The starting design is an 86-residue minibinder directed at ribonuclease T2 from Smittium culicis.

Target sequence: MFTVHGLWPDHCDGTFEPVTCDASRNYQNVEEILKLRDPALYQQMRLYWPSFTTNSDFWQHEWYKHGTCLNVVNPECISNYQQYDDMILFFKQTMELAKKYDIYNALKKEGIVPGNTYKKEDMVNALFKQLGIRVVPRCRNNVLTEFWSYFDLYGNNVYVPRVPDYNPTDCANILYPEKTLAFKCPPSN

Starting design: MTEEELFAQLDNPEILAYMRKLYRLAKKQGLNPDMTFEEFKKQQVKEFLEEEAADDDGRDYDYDDEQAFARFYNTLFGSAAFIMIR

Backbone model:
Amino acid sequence: MFTVHGLWPDHCDGTFEPVTCDASRNYQNVEEILKLRDPALYQQMRLYWPSFTTNSDFWQHEWYKHGTCLNVVNPECISNYQQYDDMILFFKQTMELAKKYDIYNALKKEGIVPGNTYKKEDMVNALFKQLGIRVVPRCRNNVLTEFWSYFDLYGNNVYVPRVPDYNPTDCANILYPEKTLAFKCPPSN
Amino acid sequence: MTEEELFAQLDNPEILAYMRKLYRLAKKQGLNPDMTFEEFKKQQVKEFLEEEAADDDGRDYDYDDEQAFARFYNTLFGSAAFIMIR
């Protein structure tokens, strides 16, 4: 399964806030908060949203820069708000997207597997066929790094795929690498 | 972190072995056929740092060497980002 980078609320013109939408909500000790408040979510994020070094710092960055811009999780939008419910809900919605749109399995169903090179359009078309998402592949020197997928949000939690507003000309031929390094997450005892 | 500092921090044998595997696979498949392994490694670091700088607001950030290395490492497996209009 592909790991999660994040959920990024952008402006309608495709721009984004450079630092944060709300400096007052820079929550600290994010890993410990998740362990206490939602241990099931915490365990999922350890598996599918890992950092090579420090999960807490990575998750805090994604919350502060991006999660504070997701208006539907703002405290005033949450019935019976308890401290950190906004951040917890942001992470929950992100993890639900990642589970719903399993890129690895979708590519595999189309015969697109790690260790080979594919045309960008073949990977994009395969994911549209299997998942109904239109992705933008990102590469570093022709090696696949990420897929970016695009959504509109209706109501509080209905994410509907949309056409990307970014169409780069790079990454025409994509080396799809094998996943042969393990993340250094500690195992559950 | 500068390009040179990140490059120097990539002495981790596991990371180097994986980058050599990527390089050999890319070369076998006709990607970047004239590139040496050292050029491949340098280009990976350079492009990563350019991507990270584009994500900043233009402030001088001291990226922690461990954080920069961790993000570089995390992208070697492919990841997913979800973008929505707010």

The binder's second and third helices lie against the target around R140 to V143 and L175, and its fourth helix reaches target F52. Its C-terminal strand, residues 81 to 85, runs between two target segments, T3 to D10 and T145 to F151, making backbone hydrogen bonds to both. All structures and binding effects here are computed rather than measured. Each variant is compared with the template, the best design so far.

With M35A+I83N, the binder is predicted to bind much as before. Binder position 35 gives up its contact with target N141. N83 loses the isoleucine's contacts with target W8, D10 and W148, but keeps the backbone bonds to S149 and F151 and adds a side-chain bond to the S149 backbone, which may compensate. The template stays.

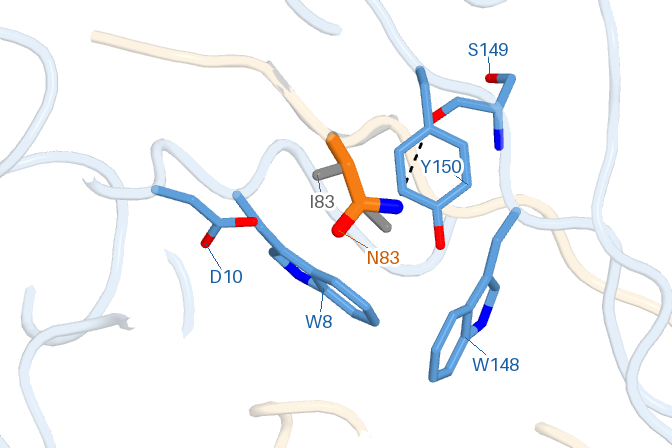
I83N near target W8, W148 and Y150, with the old side chain gray, the new one orange and target residues blue. Throughout, dashed lines are the polar contacts of just the one model drawn; the discussion ignores those that don't recur across predictions.

If we introduce I85V, predicted binding holds steady. Valine still touches target C12 and R162 and keeps the backbone bond to F151, so isoleucine's extra carbon seems dispensable in this pose. The substitution is not kept.

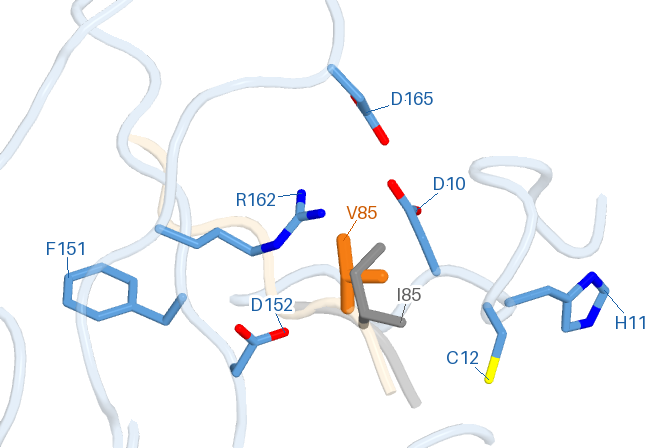
I85V beside target C12, F151 and R162.

The E51Q+F82L variant performs better than the template in prediction, and replaces it. Binder Q51 trades a salt bridge with target R140 for a hydrogen bond to the C139 backbone. The pose also shifts. F82 paired with target G6 and W8 and reached L7, L97, A98 and F151; L82 pairs with F147 and S149, as A81 did before, and lies against H5, G6, W8 and W148. The strand has evidently slipped by one residue, turning its side chains toward opposite faces. Neither substitution can be credited alone.

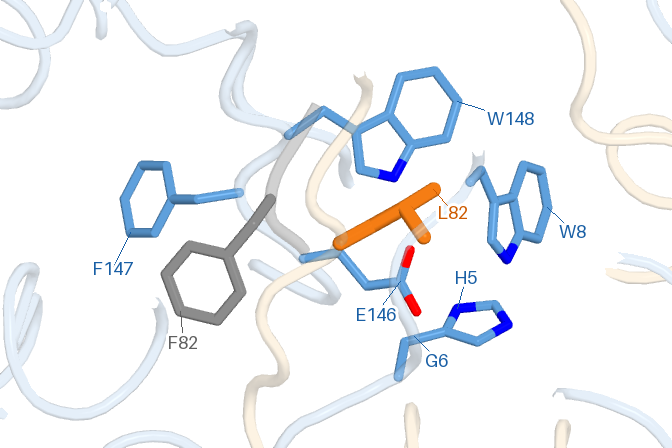
F82L among target H5, W8 and W148, with the old binder laid onto the new pose.

The N74Q+R86N variant is expected to bind about equally well and is set aside. Binder Q74 hydrogen-bonds to target T3 and the P50 backbone instead of the F52 backbone. N86 escapes the like charge of target R162 and bonds to D152, but loses a salt bridge with D165 and a backbone bond to L153. These gains and losses may cancel.

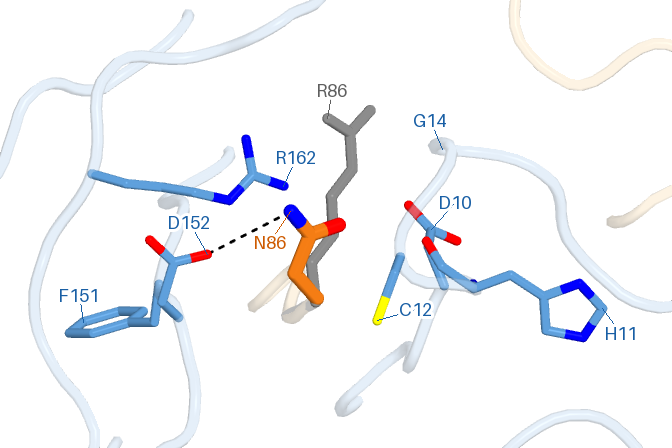
R86N near target F151, D152 and R162.

What T75V does is reduce predicted binding, so the threonine stays. Binder T75 hydrogen-bonds to target R140 while touching T145 and E146. Valine has nearly the same shape and still meets R140 and T145, but has no hydroxyl to offer the arginine, the likely cause of the decline.

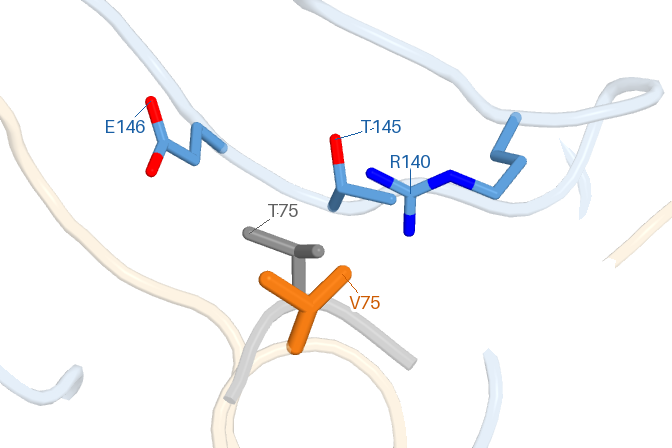
T75V beside target R140, T145 and E146.

With Q29Y+L82Y, the binder is predicted to bind far less avidly, and the pair is dropped. In the template, Q29 hydrogen-bonds to target G115 and T117, while L82 sits among H5, G6, W8 and W148. A bulky tyrosine could disturb either site, but the variant cannot be placed on the target reliably, so the cause remains open.

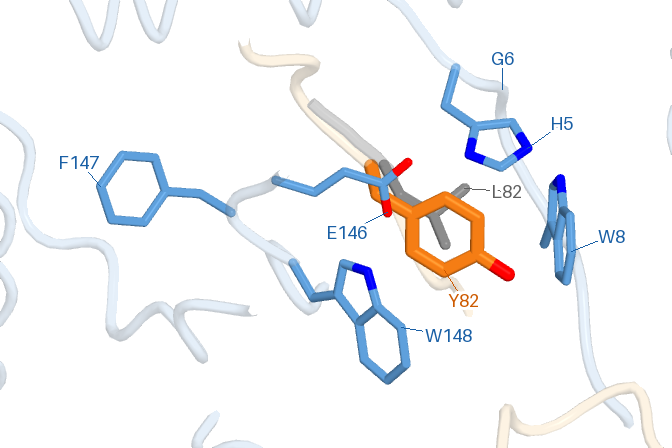
L82Y with target H5, G6, W8 and W148.

If we introduce A80P, the modelled binding tightens, and this becomes the template. Proline lacks an amide hydrogen and gives up alanine's backbone bond to target T145, yet it keeps the bond to F147, stays against E146 and newly touches H5. Its ring may also stiffen the loop leading into the binder's strand in a suitable shape.

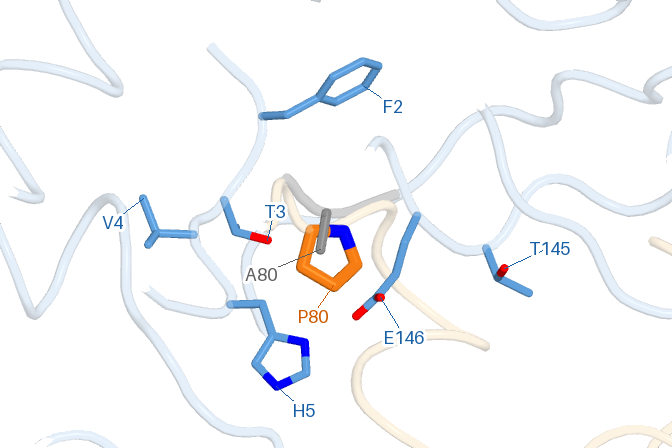
A80P between target H5 and E146.

The A26V variant fares worse than the template in prediction and is discarded. Binder A26 only grazes target L175. Valine makes fuller contact, but binder L31 loses its hold on L175 and T117, and Q29 its bond to the G115 backbone. The added bulk seems to displace useful neighbours.

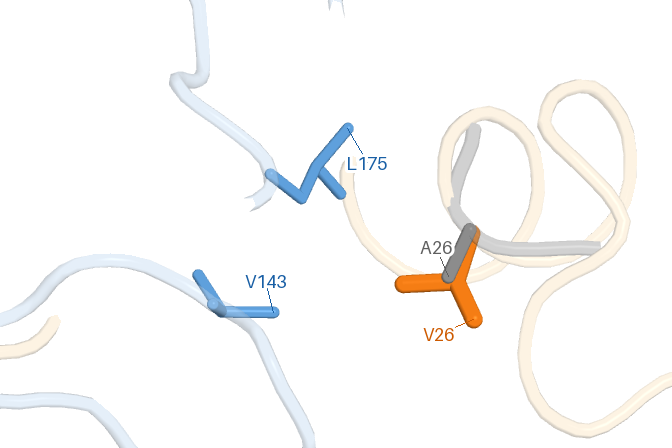
A26V near target V143 and L175.

The E47K+R59S variant probably binds worse, by prediction, and is not adopted. Binder E47 lies along target R140 and hydrogen-bonds to the N141 backbone; lysine loses that bond and brings a positive charge beside the arginine. S59 gives up a salt bridge with target D10 and contact with W8, merely brushing F16 and P18. Either change could be responsible.

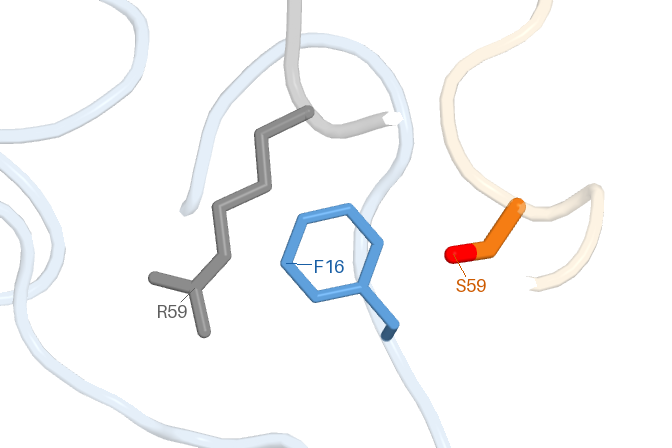
R59S near target F16, with the old binder laid onto the new pose.

What L76G+S79A does is cut predicted binding sharply, leaving the template in place. Binder position 76 loses its backbone bond to target K179, and A79 keeps only F2 of the serine's partners F2, L144 and K179. Binder L22 and L25 also part from target P177. Glycine may loosen the end of the fourth helix, though its effect cannot be separated from that of S79A.

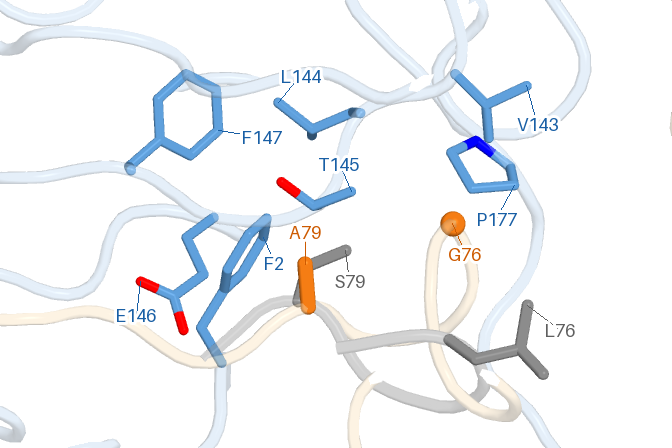
L76G and S79A near target F2, V143, L144 and T145.

With S79P, the binder is expected to bind less avidly, and the serine is retained. Proline touches target T3 in place of F2, L144 and K179, and the bond from binder L76 to K179 disappears. The ring probably forces a backbone path that suits this position poorly, even though proline is favored one residue along.

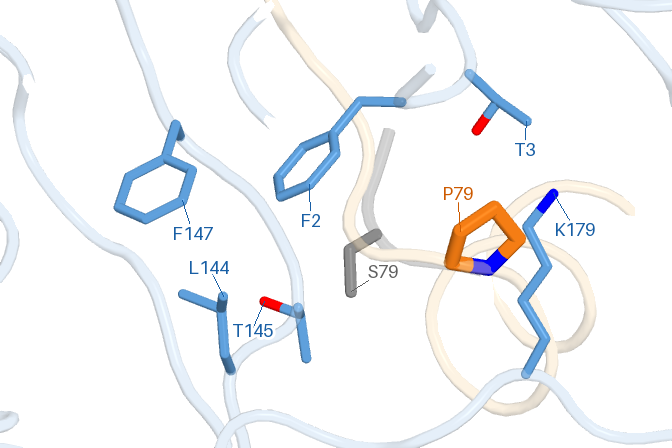
S79P near target F2, T3, L144 and K179.

If we introduce D60G+A81L, predicted binding becomes tighter, and both substitutions are carried forward. Binder G60 gives up the aspartate's contact with target W8. L81 keeps the backbone bonds to target T3 and H5 and extends to A98 and F147, plausibly filling nonpolar space that alanine left empty. Binder D55 also gains a salt bridge with target R138 and a hydrogen bond to Y166. How the benefit divides between the substitutions is unknown.

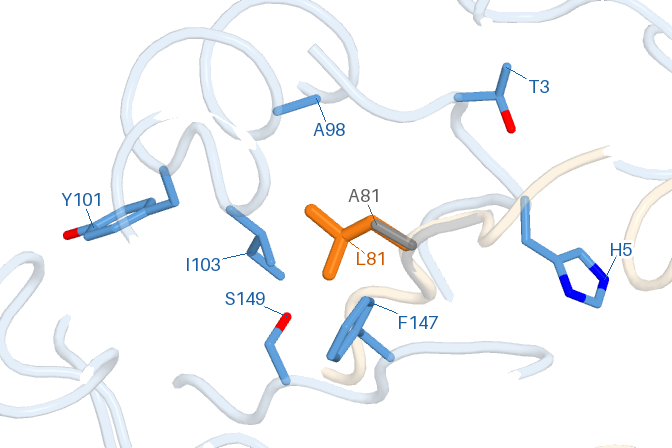
A81L among target T3, H5, A98 and F147.

The Y73L variant outperforms the template in prediction and takes its place. Tyrosine and leucine both rest against target F52, so an aliphatic side chain appears sufficient for this aromatic partner. A few contacts elsewhere are lost and none gained, which leaves the improvement unexplained.

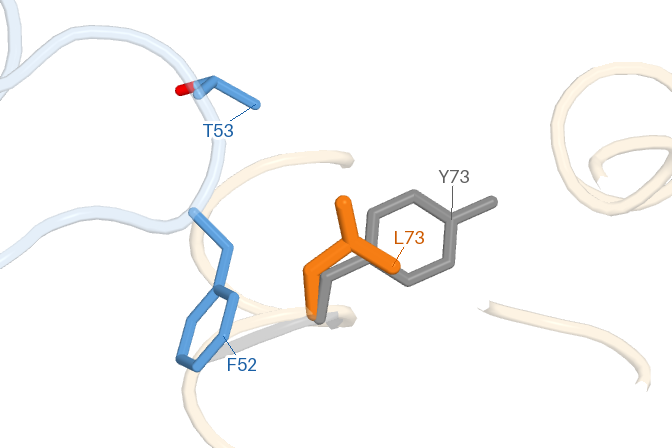
Y73L beside target F52 and T53.

The S79T variant is predicted to bind about equally well and is not taken up. Threonine preserves the contacts with target F2, L144 and F147 and exchanges K179 for E146. The site seems to accept either small hydroxyl-bearing residue.

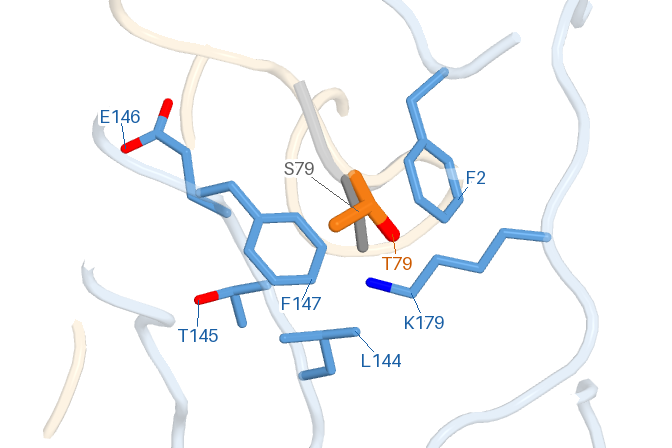
S79T among target F2, L144, E146 and F147.

What L31Y+A70Q does is greatly reduce predicted binding, and the pair is rejected. Binder Y31 adds target T117 to the leucine's partners N142 and L175, while Q70 goes beyond alanine's contact with T53 to hydrogen-bond with both S51 and T53. However, binder L22 and F40 leave target V143, and N32 loses its bond to N141. The larger side chains may unseat the helices, though neither is tested alone.

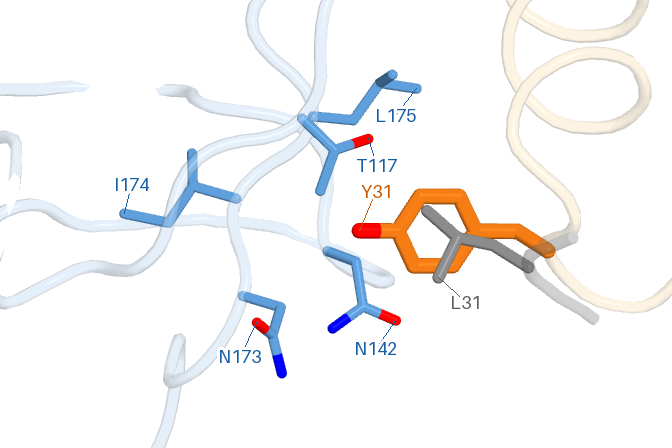
L31Y near target T117, N142 and L175.

With Y18E, modelled binding is weaker, so the tyrosine remains. Binder Y18 hydrogen-bonds to the backbone of target E178, whereas glutamate engages T180 and F183. Binder T75 and L76 lose their backbone bonds to K179, suggesting that the tyrosine helps hold this target loop against the fourth helix.

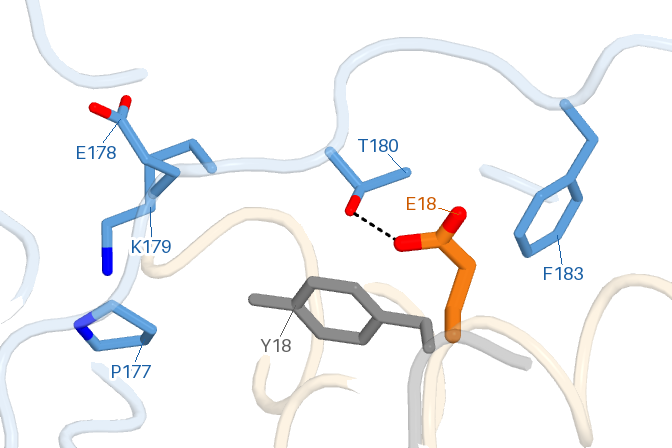
Y18E beside target E178, T180 and F183.

If we introduce G78Q, we can expect looser binding, and the template is unchanged. Glutamine touches target T3, but the backbone bonds from binder positions 78 and 75 to target K179 are lost. Glycine can adopt backbone angles that strain other residues, and this turn may depend on them.

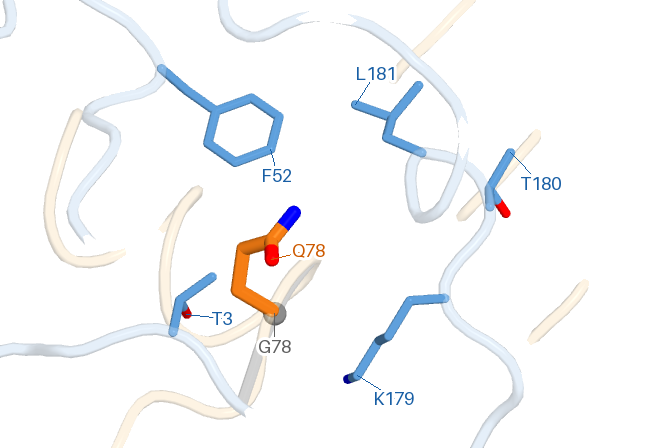
G78Q near target T3 and K179.

The best design overall is the Y73L variant, which also carries E51Q+F82L, A80P and D60G+A81L. It is predicted to bind far better than the starting design, with a confidently modelled interface.

Final design: MTEEELFAQLDNPEILAYMRKLYRLAKKQGLNPDMTFEEFKKQQVKEFLEQEAADDDGRGYDYDDEQAFARFLNTLFGSPLLIMIR

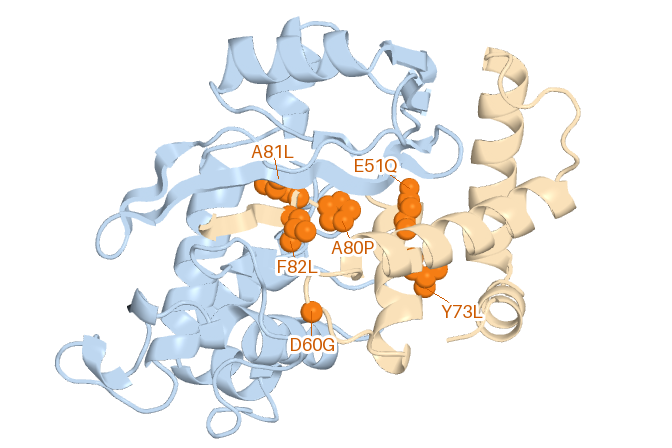
The final complex, with the target pale blue, the binder pale orange and side chains that differ from the start as orange spheres.

On this target, the predictions favor a binder strand that pairs with both flanking target segments and presents nonpolar side chains. In the final register, binder L81 reaches target A98 and F147, L82 meets W8 and W148, and I83 meets L7, L97 and F151. The approach to the strand does best with glycine at 78, serine or threonine at 79 and proline at 80, with the backbone around residues 75 to 78 bonded to target K179.

Among the helices, the favored features are a hydroxyl at binder position 75 for target R140, glutamate at 47 beside that arginine, tyrosine at 18 for the E178 backbone, and leucine at 73 against F52. Binder L22, L25 and L31 cover target V143, L175 and P177, with a small alanine at 26 apparently leaving them room.

The predictions argue against valine at binder positions 26 or 75, glutamate at 18, glutamine at 78 and proline at 79. Q29Y+L82Y, L76G+S79A and L31Y+A70Q bring the largest predicted losses and E47K+R59S a smaller one, although these are judged only as pairs. New contacts tend to be a poor bargain when they cost the existing hold on the target's K179 loop or the patch around V143 and L175.